# Designing a minibinder against a Sutterella wadsworthensis LysR family protein

The binder covers a surface of loops and a helix on the LysR family transcriptional regulator substrate-binding protein of Sutterella wadsworthensis. Isoleucines, leucines and a proline form a hydrophobic patch there, bordered by charged side chains and a stretch of exposed backbone.

Target sequence: MTPEAVLTGEADLGLIGGIRELSPAYRTKLELVQFVEDRHVVILPRDSSAAQQFKNRPILFAELLNLRFAALTDASPMTAAMKERALAAGFRFEPIIEAPSFSLLVELVARGPLAAVVPASAVPPNAPVEVRELEDSWAARPLAFVLPKARPALPSAIDFVEFALRTQKR

Starting binder, 78 residues: MSDEDDRLVYIFNPRTGKVRAMRRKDLAALGGASLYLYDEEDLEAFLERLRRAGRDGDRAYRAARRFLAFIRELRRRR

Modelled complex:
């Protein structure tokens, strides 16, 4: 789901991460409703040496790059951003395995011996993985709904957004 | 529904040096060109072919070595 699809009318509702990276042209033509702040976390195999190494402390991205890790395919904006950050800092970005979805990443880590960076929201409550905070400042990533400005938003899209905001507060 | 259809398979692309995990049931969506499903024996043969050709510095060689090591480690675990 892209902001352009909402702008052209191909979609009635969008969800984006990386609000801060949205161009000003889109911001003036679309309504953004902040939903949650999703966090990037590192997941590790349960009872692994890596989980023991990082027991009771967060992990820097540079430290993750020294582990065996999996990532989404290169088509993913998240993977592209991580690769760019690694290269800018002088590190290689060489995942052992690419996966098409966060659910497969979680499954791969559960099988071990792999680490991965995923949004915290992608980790099921009972997943057999260890979760560690990612210390880097970019770990926080706000998510927002995208609605049209130049035309009325679909009532069902508004209802969905309002429902999502209420359940987020619990 | 079949456990075999939900089984993870690993696909090595010798041109790019990339390994992709996916569900077996999703293989048909990839098409047929340049697809190399992992087999430990096939990976060893690929590595040996590149070594004999003096290409053991290639990205594909390094990726296949890392993936082979990962598969061997996975087989040792329960």
């Amino acid at each position: 789901m892209t902001p352009e699809a909402v702008l052209t009318g191909e979609a009635d509702l969008g969800l984006i991460g990386g609000i801060r990276e949205l161009s000003p042209a889109y911001r003036t033509k679309l309504e953004l409703v902040q939903f949650v702040e999703d966090r990037h976390v590192v997941i590790l195999p349960r009872d692994s040496s890596a989980a023991q190494q990082f027991k009771n402390r967060p992990i820097l991205f540079a430290e993750l790059l020294n582990l065996r890790f999996a990532a989404l395919t290169d088509a993913s904006p998240m993977t592209a951003a991580m690769k760019e950050r690694a290269l800018a800092a002088g590190f290689r970005f060489e995942p052992i395995i690419e996966a098409p979805s966060f659910s497969l990443l979680v499954e791969l880590v559960a099988r071990g011996p792999l680490a991965a960076v995923v949004p915290a929201s992608a980790v099921p409550p009972n997943a057999p993985v260890e979760v560690r905070e990612l210390e880097d400042s970019w770990a926080a990533r706000p998510l927002a709904f995208v609605l049209p400005k130049a035309r009325p938003a679909l009532p069902s899209a508004i209802d969905f957004v309002e429902f999502a905001l209420r359940t987020q507060k619990r | 529904m079949s456990d075999e259809d939900d089984r993870l398979v690993y696909i090595f692309n010798p041109r790019t040096g990339k390994v992709r995990a996916m569900r077996r049931k999703d293989l048909a969506a990839l098409g047929g060109a340049s697809l190399y499903l992992y087999d430990e024996e096939d990976l060893e043969a690929f590595l040996e072919r590149l070594r004999r050709a003096g290409r053991d510095g290639d990205r594909a060689y390094r990726a296949a070595r890392r993936f082979l090591a990962f598969i061997r480690e996975l087989r040792r675990r329960r």

All structures and binding effects described here are computed, not measured.

The binder's second strand makes backbone hydrogen bonds with target E98. Its first strand rests against the target helix carrying L104, E107, L108 and R111, and its third helix covers target I96, I97, P113 and L114. Each variant is made from the parent sequence, meaning the best design so far. Residues belong to the binder unless marked as the target's.

## 1. K18G/A21W/R77I

According to the prediction, K18G/A21W/R77I makes the binder far worse at holding the target. In the parent, K18 forms salt bridges with target D74 and E98, A21 lies against target L108, and R77 only grazes target P113. The variant cannot be placed reliably, so its contacts are unknown. Plausibly, glycine sacrifices the charge pairing while tryptophan crowds the strand away from the target. The parent is kept.

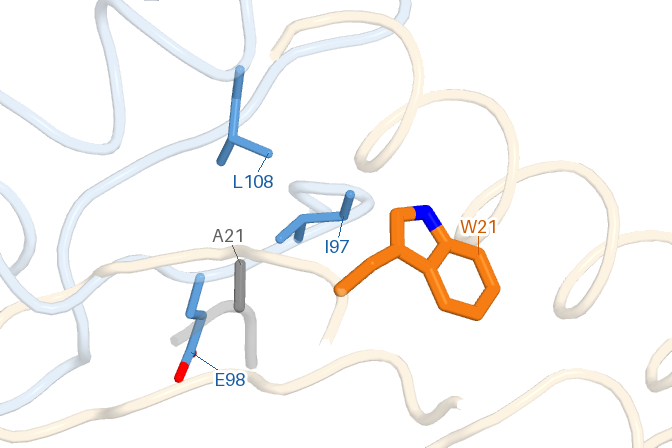
A21W laid onto the parent's pose near target I97, E98 and L108, with the old side chain gray, the new one orange and target residues blue. These views use one predicted model apiece and draw its polar contacts as dashes; a bond that most other predictions lack is treated as absent in the text.

## 2. F67L/F70R/L74V

Checked in silico, F67L/F70R/L74V looks like a large downgrade. The parent's third helix sets F67 on target I97, F70 on target I96, I97, P113 and L114, and L74 on target R111. No dependable binding mode emerges for the variant, perhaps because it puts a charge on the hydrophobic patch while shrinking the side chains on either side. It is dropped.

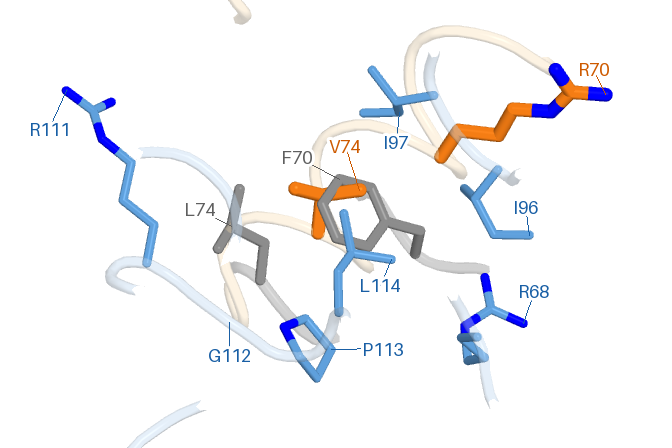
F70R and L74V beside target I96, I97, R111, P113 and L114.

## 3. K18F/R20S/R62K

The modelled interface of K18F/R20S/R62K is likely far worse than that of the parent sequence, which stays. The variant's position on the target is uncertain. Phenylalanine cannot replace the salt bridges from K18 to target D74 and E98, and lysine may reach target E94 less well than R62 does. R20 has little contact to lose.

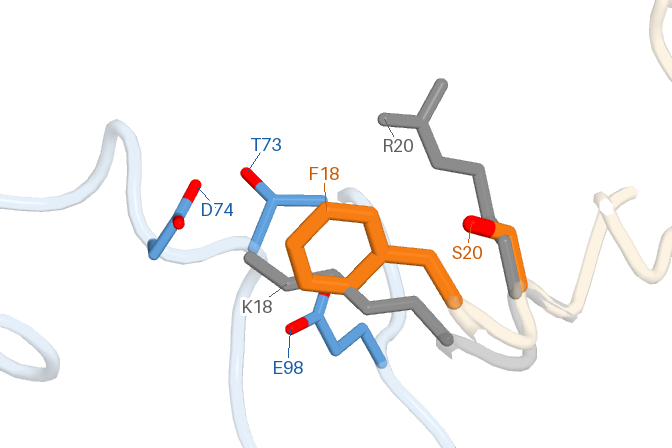
K18F and R20S with target T73, D74 and E98.

## 4. R20N/A21H/R23N

R20N/A21H/R23N is predicted to weaken the binder's hold greatly, and is not carried forward. With no trustworthy complex to inspect, the reasons are inferred from the parent. Asparagine gives up the charge that pairs R23 with target E107, and histidine may be too bulky at position 21, where backbone bonding to target E98 holds the chains close.

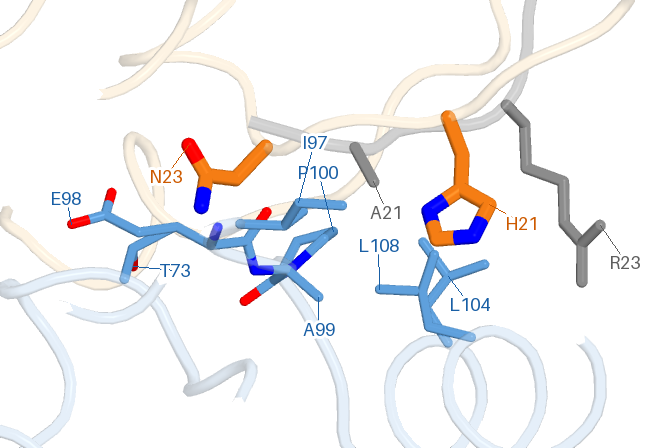
A21H and R23N laid onto the parent's pose, near target I97, E98, A99, L104 and L108.

## 5. R23Y/E73D/L74Y

In silico, R23Y/E73D/L74Y looks like a downgrade. Position 23 trades its salt bridge with target E107 for packing against target L104. D73 leaves target P113 and pairs with target R68, while Y74 keeps the contact with target R111 and adds target G112. The new contacts may not repay the lost ones, though no single mutation can be blamed. The parent remains.

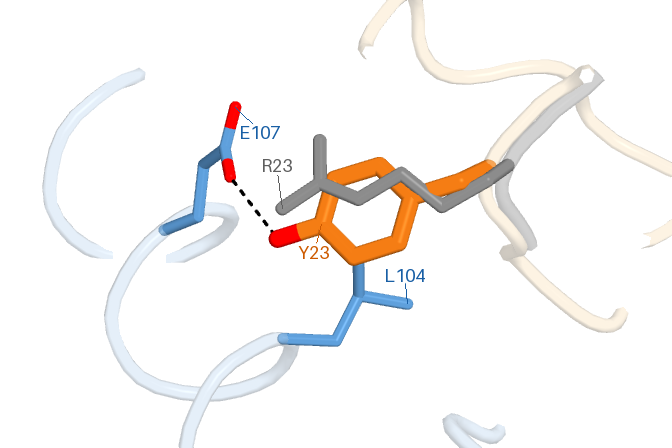
R23Y with target L104 and E107.

## 6. R66K/E73R/R77G

With R66K/E73R/R77G, the computed interface is likely worse than the parent's, so the variant is set aside. Beforehand, R66 both lies against target E94 and pairs with its charge, and E73 touches target P113. The new arrangement is unresolved. Lysine may substitute poorly for arginine's broad charged group, R73 may repel nearby target R68, and glycine could fray the helix end.

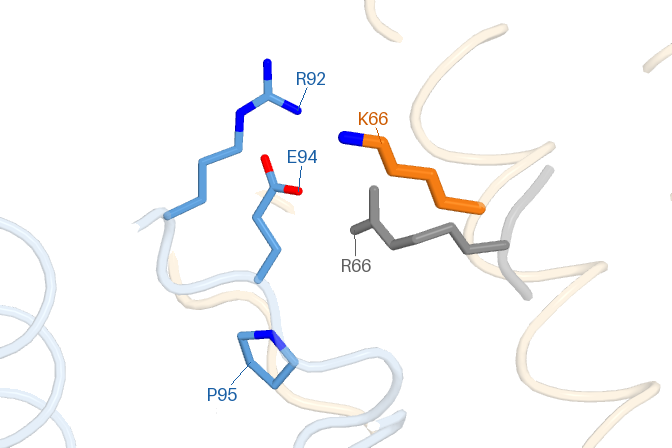
R66K laid onto the parent's pose, near target R92, E94 and P95.

## 7. Y10W/R23E/F70M

The prediction has Y10W/R23E/F70M holding the target far less well, and the parent stands. The model finds no convincing placement. E23 would face target E107 with a like charge, turning a salt bridge into repulsion. Tryptophan may also overfill the space Y10 occupies against target I97 and L108, and the effect of the still hydrophobic M70 cannot be separated out.

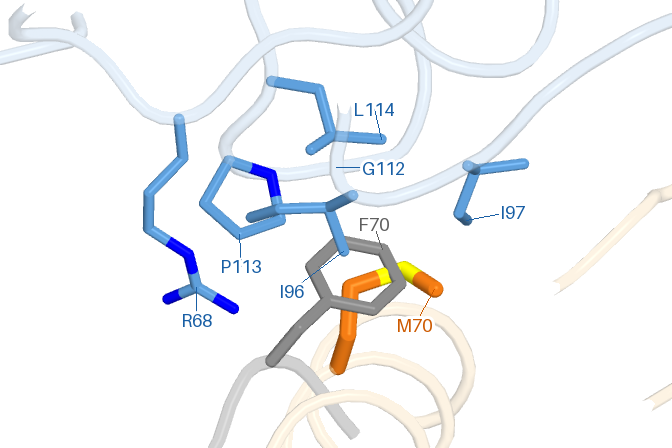
F70M beside target I96, I97, P113 and L114.

## 8. Y10F/R20T/M22V

Computationally, Y10F/R20T/M22V looks like a wash. F10 covers target I97 and L108 just as tyrosine does, suggesting that the hydroxyl is dispensable. Positions 20 and 22 only skim the target before and after, and elsewhere L74 loses its contact with target R111. The parent sequence is retained.

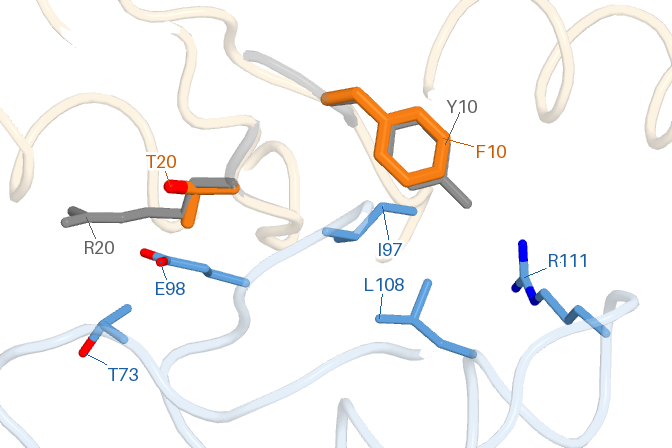
Y10F and R20T with target T73, I97, E98, L108 and R111.

## 9. R20K/A33E/F70R

The predicted interface for R20K/A33E/F70R is likely far poorer than the parent's, and the variant is discarded. It has no well-defined bound position. R20K conserves charge at a marginal contact, and A33 sits in a loop without lasting target contact. Suspicion therefore falls on F70R, which, as in variant 2, would push a charge onto hydrophobic target I96, I97 and L114.

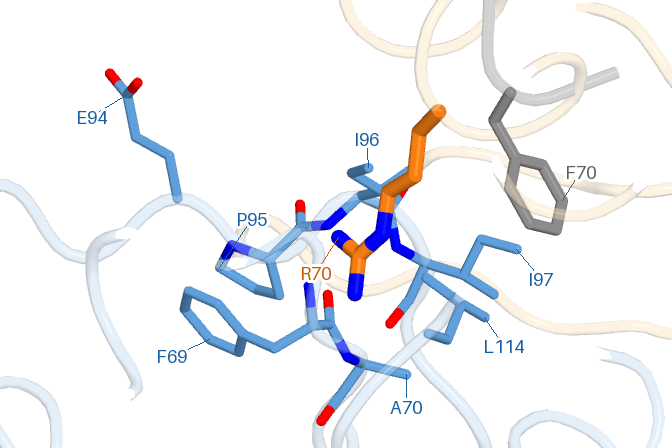
F70R laid onto the parent's pose, near target E94, I96, I97 and L114.

## 10. K18Y/F67I/F70S

According to the prediction, K18Y/F67I/F70S leaves the binder much worse at holding the target. Its contacts cannot be assigned, but two regions probably suffer together. Tyrosine lacks the charge to pair with target D74 and E98, and small, polar serine would leave bare much of the patch under F70. I67 also reshapes a side chain that meets target I97. The parent is unchanged.

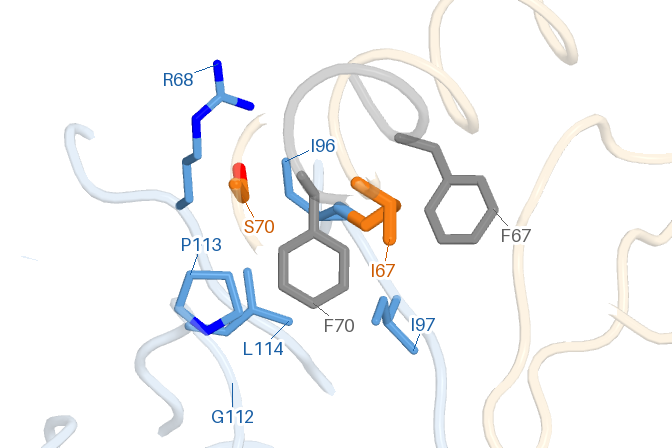
F70S and F67I beside target I96, I97, P113 and L114.

## 11. L8I/K18R/F70V

Checked in silico, L8I/K18R/F70V looks like an upgrade, and it becomes the parent sequence. On the first strand, I8 keeps leucine's contacts with target L104, E107 and R111 and adds target L108. R18 preserves the salt bridges to target D74 and E98. V70 gives up target I97 but still covers target I96, P113 and L114.

Along the third helix, F67 now reaches target I96, E73 pairs with target R68 and L74 meets target P113, while R66 stops packing against target E94 but keeps that salt bridge. The smaller valine may let the helix settle differently, although the three mutations share the credit.

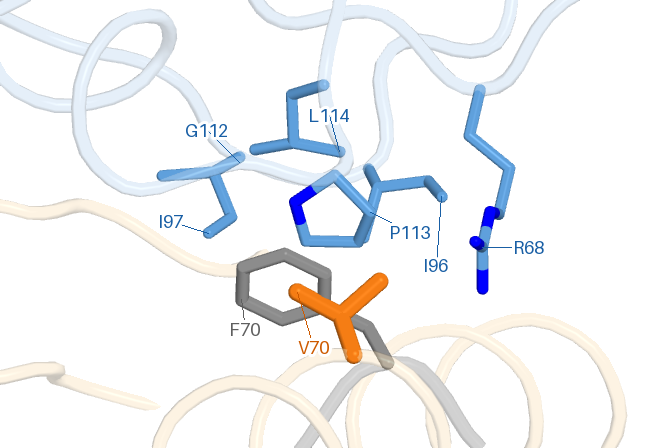
F70V beside target R68, I96, I97, P113 and L114.

## 12. E4D/R20I/L27A

The modelled interface of E4D/R20I/L27A is likely on a par with that of the new parent. Position 4, in a loop, and position 27, in the first helix, make no persistent target contact in either form. R20 brushes target I97 and E98, and I20 brushes only the latter. So little change at the interface fits the outcome, and the mutations are not kept.

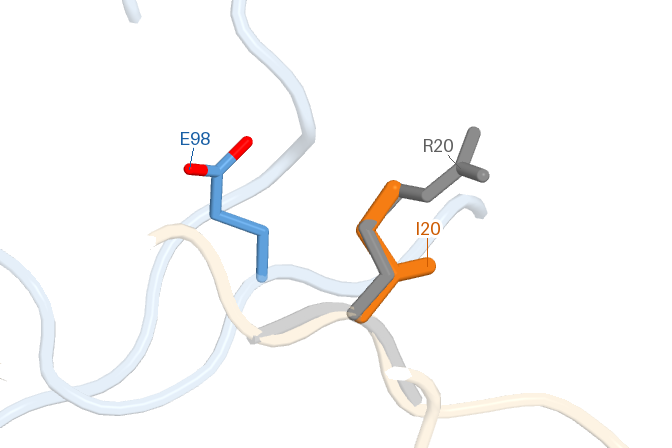
R20I with target E98.

## 13. I8G/R66S/F67L

I8G/R66S/F67L is predicted to loosen the binder's hold severely, so the parent stays. No reliable complex is obtained. Glycine removes the side chain that spans target L104, E107, L108 and R111. Serine cannot form the salt bridge from R66 to target E94, and leucine may cover target I96 and I97 less fully than F67. Any of these losses could contribute.

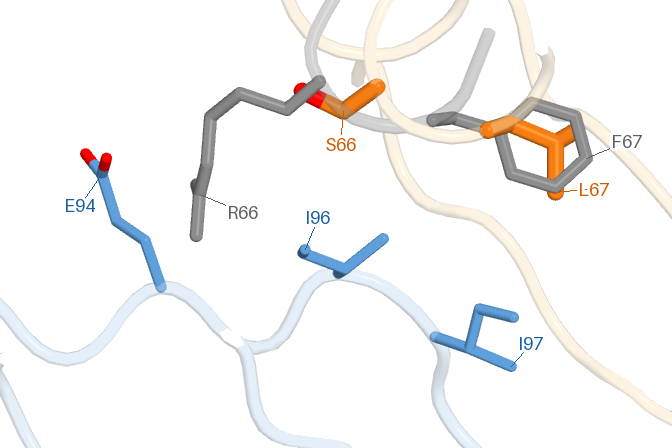
F67L and R66S with target E94, I96 and I97.

## 14. R20I/M22F/I71L

In silico, R20I/M22F/I71L comes out as an upgrade and is adopted as the parent sequence. Two marginal positions on the second strand now engage: I20 lies against target T73 and E98, and F22 against target P100. Position 71 still has no steady contact, and Y10 loses touch with target L108.

Variant 12 also carries R20I without a predicted gain, which suggests that F22 matters, alone or together with I20. Aromatic rings often stack well on proline, though an indirect contribution from L71 remains possible.

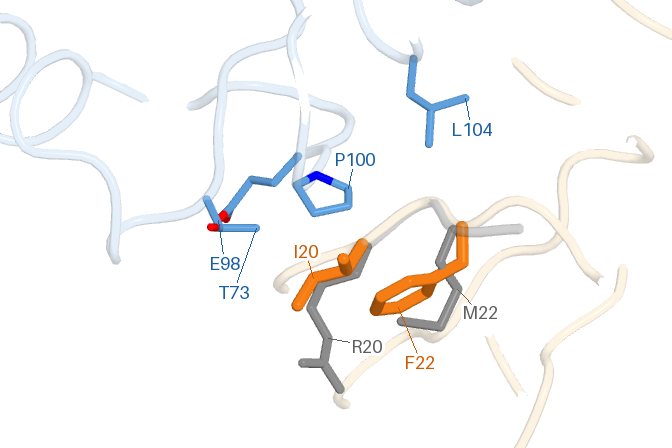
R20I and M22F with target T73, E98, P100 and L104.

## 15. A21V/R66S/E73D

For A21V/R66S/E73D, the computed interface is likely worse than the parent's, and the variant is not adopted. V21 keeps alanine's contacts and adds target I97, A99 and L104. Nearby, target L108 regains Y10 but loses I8. S66 still touches target I96 but lacks arginine's salt bridge and hydrogen bond to target E94. D73 keeps the same partners as E73, and V70 gains target R68. The lost grip on target E94 may outweigh the added packing, or valine may crowd the strand.

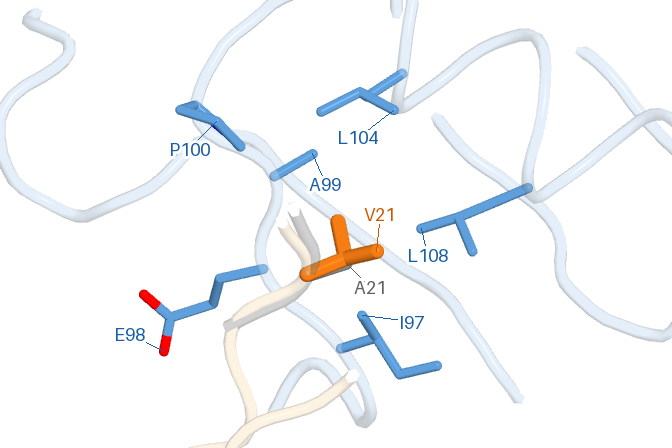
A21V among target I97, E98, A99, P100, L104 and L108.

## The final design

Variant 14 is the best overall, carrying L8I/K18R/R20I/M22F/F70V/I71L relative to the start. It is predicted to bind far better than the starting design, and its interface is modelled with confidence.

Final sequence: MSDEDDRIVYIFNPRTGRVIAFRRKDLAALGGASLYLYDEEDLEAFLERLRRAGRDGDRAYRAARRFLAVLRELRRRR

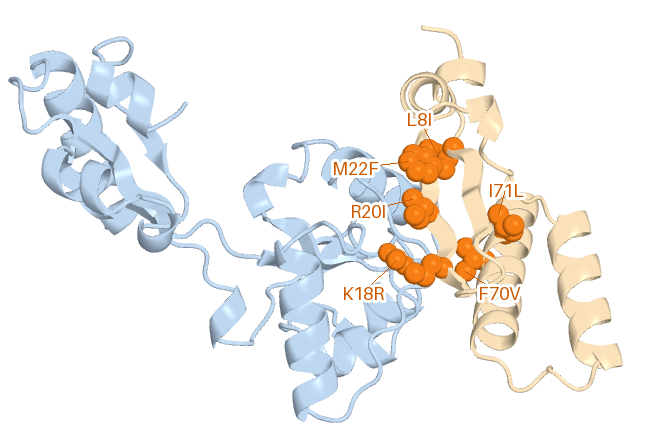
The final complex, with the target pale blue, the binder pale orange and the side chains that differ from the start as orange spheres.

## What this target wants from a binder

The predictions favor a strand that pairs with the backbone of target E98 through V19 and a small A21, with hydrophobic I20 and aromatic F22 reaching target T73 and P100. Around it, they favor nonpolar packing: I8 on the target helix, tyrosine or phenylalanine at position 10 on target I97, F67 on target I96 and I97, compact V70 on target I96 and P113, and L74 along target R111.

At the rim, the favored charges complement the target's. Arginine or lysine at position 18 faces target E98, R23 faces target E107, R62 and R66 face target E94, and E73 faces target R68.

The predictions argue against removing or reversing those positive charges, enlarging A21, stripping the side chain from position 8, replacing the ring at 67, or placing a charged or polar residue at 70. Because every variant combines several mutations, these preferences are inferences about individual positions.